# Shaping a minibinder to a DUF2240 domain protein

How does a small helical protein grip a surface where greasy side chains lie among charged ones? It has to cover the hydrophobic patches without stranding polar groups away from water. Our target, a DUF2240 domain-containing protein from unclassified Thermoplasmata, poses this problem for a 90-residue minibinder. Every structure and binding effect here is inferred by computation, and none has been observed.

Target sequence: MPSEAEIIIAFIFKRSGKVELSFSEMYLTLSMDLKWFTPDNAKKFINNALKQQLLFKKAEVLRPGFEINKINVPFGFNPAGKNLYKDEKKPTEISIFDEIVEKISRKNRIKKEDIYEKIKKIEQEKNINSDVATLLVFKEFGINLEKFYEKIEIK

Starting binder: SLKEMKARKAVADFFSELMKKKDYSEKEIEKLTNELLKKLEKLGYARGAALNMINVAAEEYKKNPKLSKKNAKILQKVLNKKIREYIASV

Folding the sequences together gives this model.
Amino acid sequence: MPSEAEIIIAFIFKRSGKVELSFSEMYLTLSMDLKWFTPDNAKKFINNALKQQLLFKKAEVLRPGFEINKINVPFGFNPAGKNLYKDEKKPTEISIFDEIVEKISRKNRIKKEDIYEKIKKIEQEKNINSDVATLLVFKEFGINLEKFYEKIEIK
Amino acid sequence: SLKEMKARKAVADFFSELMKKKDYSEKEIEKLTNELLKKLEKLGYARGAALNMINVAAEEYKKNPKLSKKNAKILQKVLNKKIREYIASV
């Protein structure tokens, strides 16, 4: 029996009529066209599928790792209600970072949205990890970083 | 581009060196890491971007059985230290 991830992938490739899709094409189809996932969860779905070899990356495009024509997509298939790829940060782990952003916002009278935009700008300008960019912004606003270093130690 | 090709070669050479022995000391791995950072900076990569490049490559090389788990763990410790130093310097 195919996994739900296999059904989702088969659906996307059958829908497109293409043998290859870019990361962006698949991500936008999942999040914007079908609205099965939030943008972040769509990215996580694709990355997890690559890890599980349900997708393979060749050059700049993604290919299925299995024969999609052997997969029957159920009539009325809709995975969105099952929360298949929730953000791995649970609601209860939201979010020491979000709490600190709220604190910075109130103390400095800056919209939270502007703080998040500043983080993204630094990430892009310096070509660094988003958690590192977040800590650079926190440092700018005088937040003690010592307790957060363990949170950005990934691997 | 030629810059990107040289950077990929420098990173690959670093991991090839790290795979020659099962058992490098932290001091040896830090020395190799500093040398790689210098090469990447000479190619035009800022310290933060260079560290990110090495960290991303380290994730991929953890899958390579020739890289001992001990050396991979020590490299992660060295990289985490250098990321802290980078954040402190900026």

## N52S

Binder N52, in helix 3, hydrogen-bonds to the backbone of target N127 and rests against target I128. Would N52S mature affinity?

No, it erodes predicted affinity, and the mutant has no reliable docked structure. Serine may be too short to make asparagine's contacts. We keep the starting design.

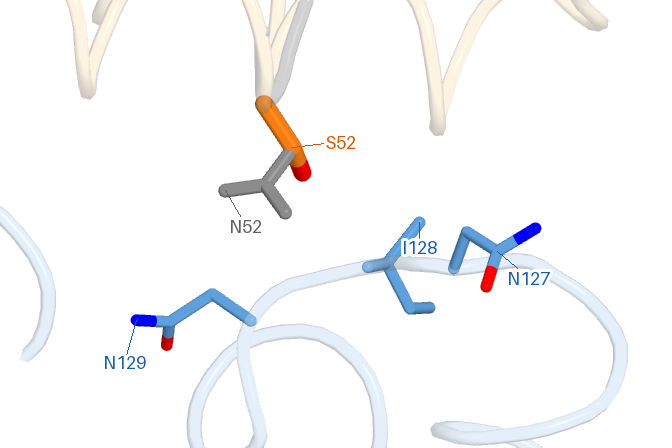
N52S overlaid on the earlier pose near target N127, I128 and N129, with the old side chain gray, the new one orange and target residues blue. Here and below, any dashes link polar atoms that lie close in one sampled model; some don't hold up in repeat predictions, and the text doesn't count them.

## N52H

Histidine offers a larger polar group in place of the same asparagine, against target N127 and I128. Would N52H be a step backward?

Yes, predicted binding worsens, again without a trustworthy pose, so N52 stays. Since both a smaller and a larger polar residue fall short, the amide's particular reach and geometry probably matter.

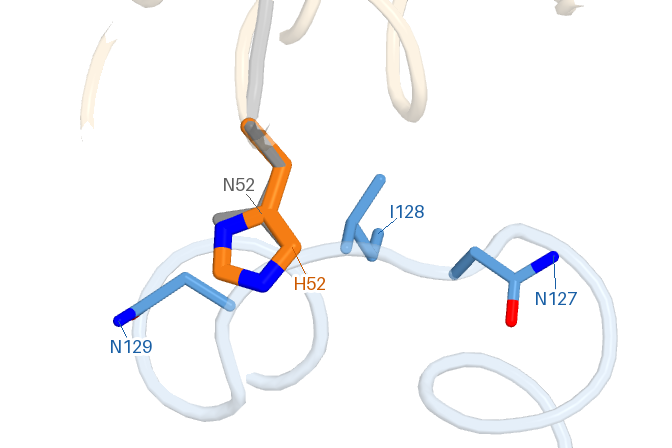
N52H overlaid on the earlier pose beside target N127, I128 and N129.

## A49S, I83Q and A88L

Binder A49, in helix 3, grazes target K126, N127 and I128. In helix 4, I83 brushes target V132 and I152, while A88 bonds through its backbone to target K139. Do A49S, I83Q and A88L make the binder bind better?

No, it is predicted to bind far worse, with no dependable pose, and we drop all three. Polar glutamine may suit its hydrophobic neighbors poorly, but no substitution can be singled out.

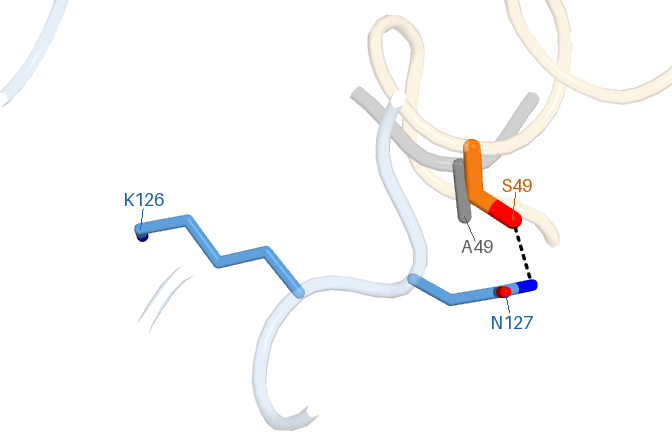
A49S with target K126 and N127.

## I83F

Suppose binder I83, lightly touching target V132 and I152, stays hydrophobic but grows. Would I83F beat the best design so far?

Probably not; it falls short in the prediction and cannot be placed with confidence. A light contact need not mean room for a ring, either at the interface or within the binder. I83 remains.

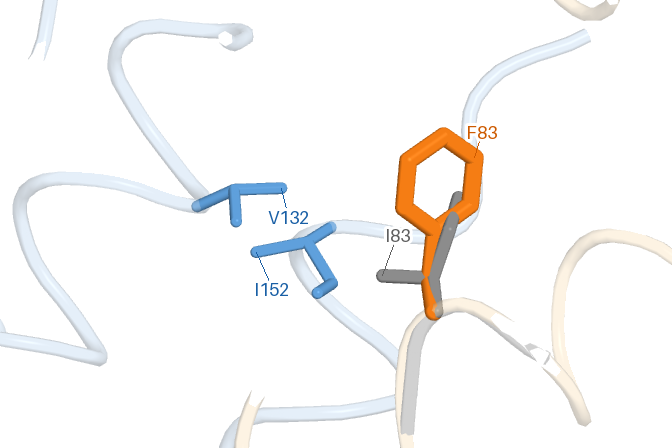
I83F overlaid on the earlier pose near target V132 and I152.

## N55W and I87W

Binder N55, in helix 3, has no consistent target partner. I87, in helix 4, nestles against target V132, L135, L136 and Y149, and its backbone bonds to target K139. What happens if both become tryptophan?

Predicted binding gets much weaker, no convincing pose emerges, and we discard the pair. Tryptophan plausibly overfills the patch that I87 occupies, though N55W may share the blame.

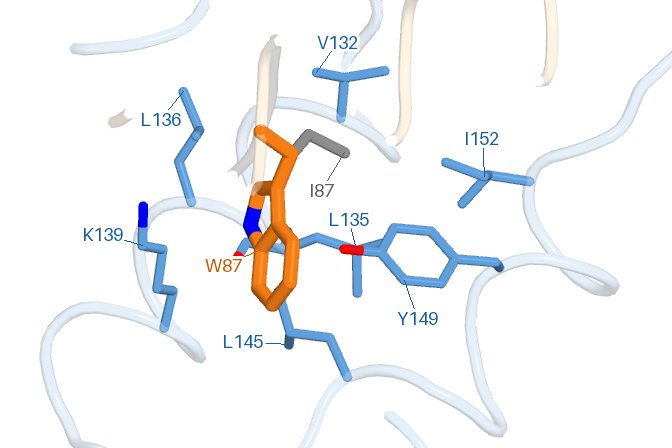
I87W overlaid on the earlier pose among target V132, L135, L136, K139, L145, Y149 and I152.

## R8S

Binder R8, in helix 1, makes no lasting contact with the target. Would R8S count as an affinity-maturing change?

Yes, predicted affinity improves, and this mutant becomes the best design so far. S8 sits against target S24 and E25. Elsewhere, binder S1 gains a backbone hydrogen bond to target D33, binder E4 meets target L28, and binder V56 meets target K43. Removing a long side chain seems to let helix 1 settle closer.

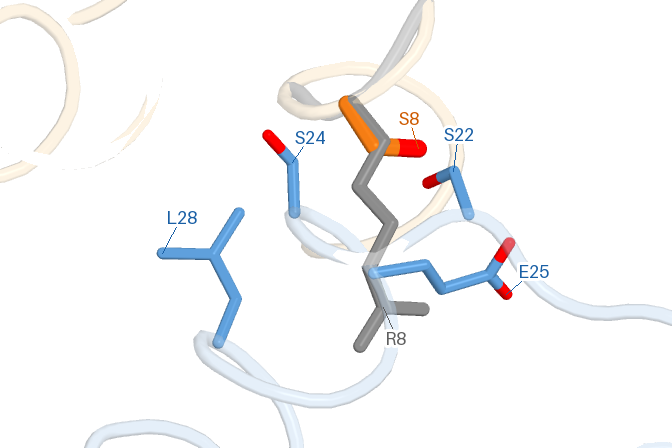
R8S near target S22, S24, E25 and L28, with the old binder overlaid on the new pose.

## Y61F, K62F and A88E

In helix 3, binder Y61 leans on target E60, and K62 hydrogen-bonds to the backbone of target K155. Binder A88 has its backbone bond to target K139. Would Y61F, K62F and A88E be a step backward?

No, the model sees a step forward, and we carry all three on. F62 lies against target I154 and K155, and binder L79 also reaches I154. F61 only skims target E60, E88 keeps the backbone bond, and binder R84 loses its salt bridge to target E153. Better hydrophobic cover of the target's tail is a plausible reason, but the credit cannot be divided.

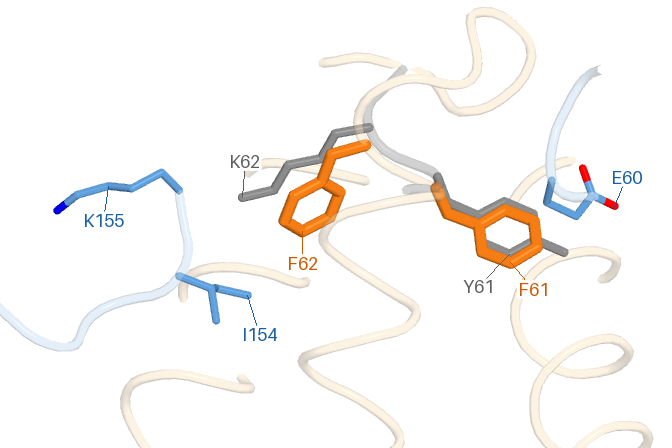
K62F and Y61F with target E60, I154 and K155.

## M53V

Binder M53, in helix 3, presses on target L28 and M32. Does M53V improve binding?

No, predicted binding stays about the same, so we keep methionine for now. Valine touches the same residues, and binder Y45 gains contact with target L28. This patch appears to accept either hydrophobic side chain.

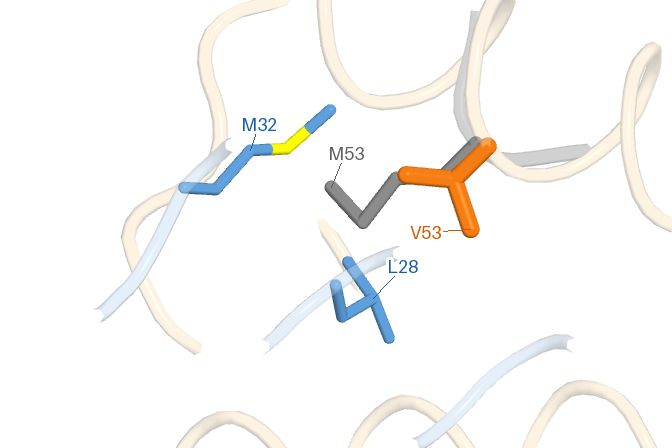
M53V against target L28 and M32.

## V11T, N52L and A57L

Binder V11, in helix 1, and A57, in helix 3, each graze target S24. Binder N52 now hydrogen-bonds to target Y27 and rests on target I128. Would a mutant with V11T, N52L and A57L beat the best design so far?

Probably not; it is predicted to fall short, and we set it aside. L52 contacts target P39, I128 and N129, L57 contacts target F23 and S24, and T11 still grazes S24. Other contacts shift: binder S8 gains hydrogen bonds, while binder V56 leaves target F23 and binder Y86 leaves target V132. Leucine cannot make N52's hydrogen bond, a cost that would fit the earlier mutants there, although it is not isolated here.

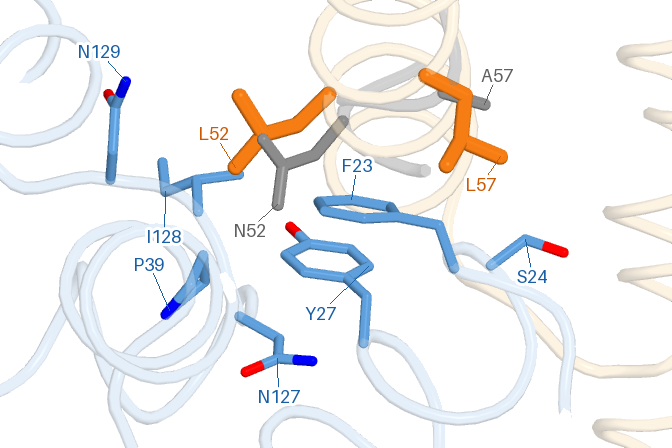
N52L and A57L with target F23, S24, Y27, P39, N127, I128 and N129.

## N80E and E88D

In helix 4, binder N80 lies against target E153 and hydrogen-bonds to the backbone of target I154. Binder E88 holds target K139 through its backbone. What happens with N80E and E88D?

Computed binding weakens sharply, and neither is kept. D88 retains its bond and adds one to target Y149, but E80 merely brushes target I152. Binder N55 and Q76 also lose interactions with target I154. The likely cost is a loosened tail, since glutamate's carboxylate cannot donate a hydrogen bond as asparagine's amide does.

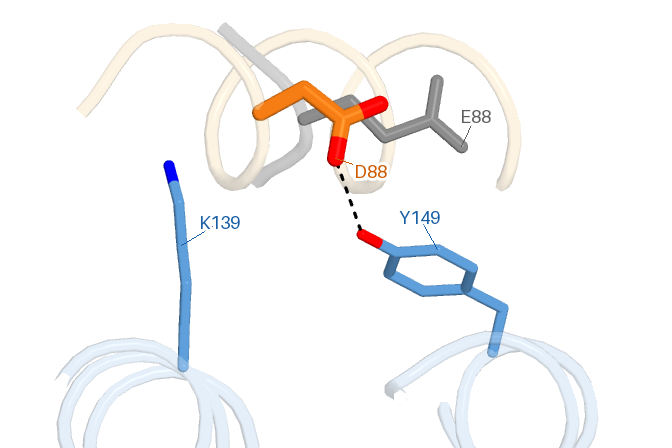
E88D with target K139 and Y149.

## M53V and F61Y

Binder M53 covers target L28 and M32, while F61 only skims target E60. Would M53V together with F61Y mature affinity?

Yes, by prediction it does, giving a new best design so far. V53 keeps its patch, binder Y45 reaches target L28, and Y61 leans on target E60 again. Because M53V alone was neutral, the gain points to tyrosine, by itself or in partnership with valine. Its hydroxyl may suit an acidic neighbor better than a bare ring does.

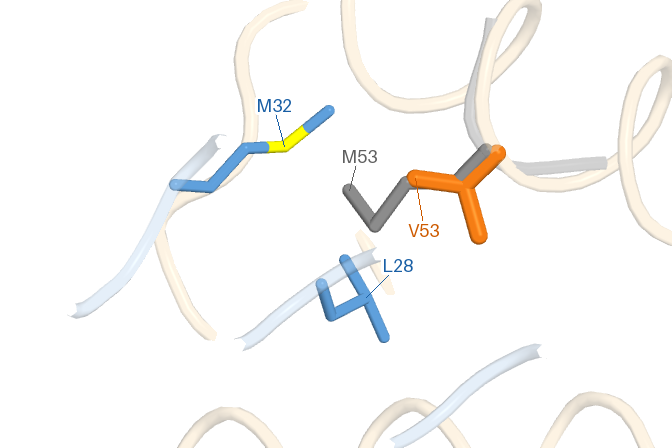
M53V beside target L28 and M32.

## D23N

Binder D23 sits in a loop with no regular target contact. Would D23N be a step backward?

No, the prediction is more like standing still. Asparagine finds no partner either, so this charge probably matters little to the interface. We keep D23.

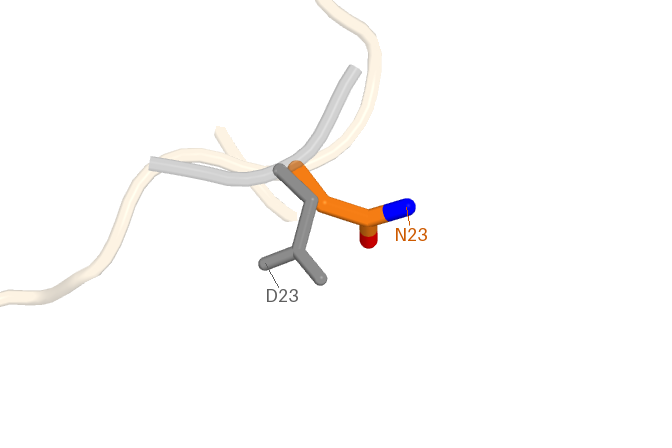
D23N, with no target residue near enough to draw.

## V11S

Binder V11 makes only glancing contact with target S24. Does V11S help binding?

No, the mutant is predicted to bind worse, so V11 stays. S11 has no stable target contact. Binder M5 and S8 gain contacts with target E25 and S22, respectively, but binder Y45 leaves target L28 and binder I83 leaves target V132. The local contacts hardly explain this; valine may help hold the binder's helices in position.

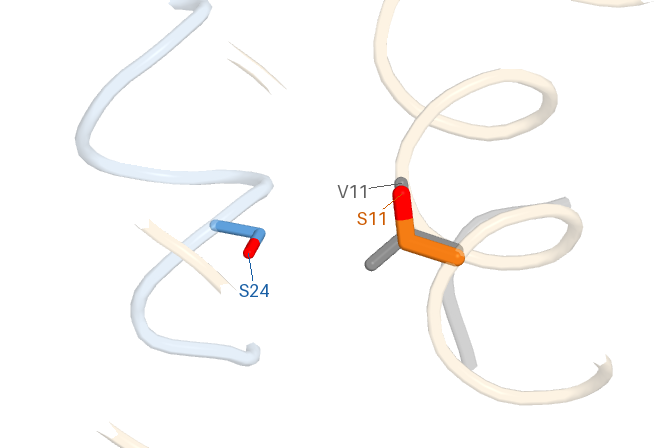
V11S near target S24.

## A49W and V56E

In helix 3, binder A49 now fits against target M32 and N127, and V56 against target F23, Y27 and K43. Would A49W with V56E beat the best design so far?

Probably not; it falls far short in the model, lacks a credible pose, and is dropped. Tryptophan may crowd a tight spot, and glutamate may bury a charge against aromatic rings despite the nearby lysine. Either could be responsible.

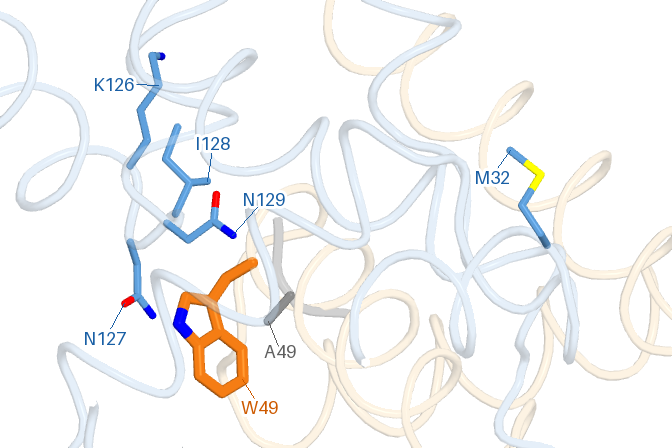
A49W with target M32, K126, N127, I128 and N129.

## S8Q and N80K

Binder S8 sits against target S24 and E25, while N80 touches target E153 and bonds to the backbone of target I154. What happens with S8Q and N80K?

Predicted binding becomes much weaker, and we keep neither. Q8 loses steady contact, and K80 only grazes target E150, I152 and I154. Binder Y45, E60 and Y61 lose packing contacts too. Their effects cannot be separated, but both substitutions echo earlier mutants: long side chains at binder position 8 fail to engage, and neither charge at 80 reproduces asparagine's bond.

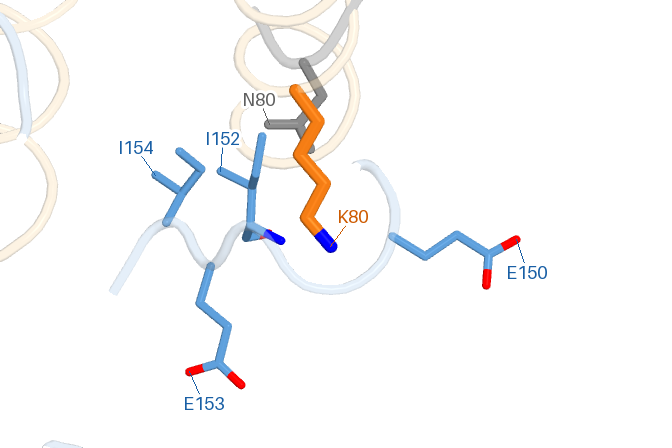
N80K near target E150, I152, E153 and I154.

## What this target wants

The best design overall carries R8S, M53V, K62F and A88E, with tyrosine restored at 61. It is predicted to bind far better than the start, with a confidently modelled interface.

Final binder: SLKEMKASKAVADFFSELMKKKDYSEKEIEKLTNELLKKLEKLGYARGAALNVINVAAEEYFKNPKLSKKNAKILQKVLNKKIREYIESV

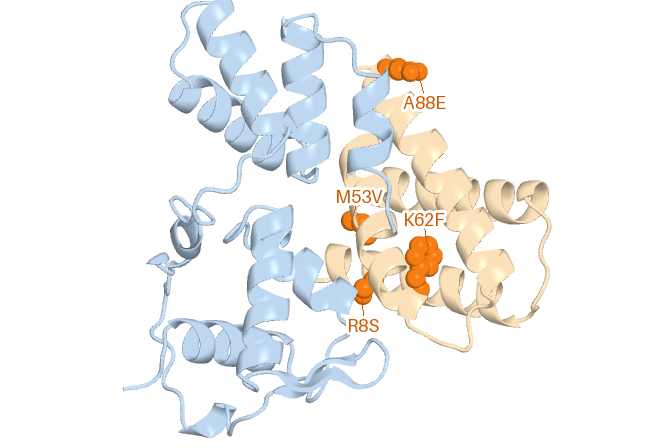
The final complex, with the target pale blue, the binder pale orange and side chains that differ from the start as orange spheres.

The predictions favor modest hydrophobic side chains on the target's greasy patches. Binder I87, flanked by I83, Y86 and V90, covers the patch around target V132 and L136. Binder A49 and valine or methionine at 53 meet target M32, while binder V56 meets target F23 and Y27.

They also favor well-placed amides: binder N52 for target Y27 and the N127 backbone, and binder Q76 and N80 for the target I154 backbone. Binder F62 and L79 add hydrophobic cover to that tail. A small serine suits binder position 8, valine suits 11, and tyrosine suits 61. At the edges, binder E59, E60 and R84 form salt bridges with target K43, K57 and E146, respectively.

The predictions argue against replacing N52, enlarging I83 or putting serine at 11. Less certainly, because these came in groups, they disfavor tryptophan at binder positions 49 and 87, charge at 56 and 80, and a return to a long side chain at 8.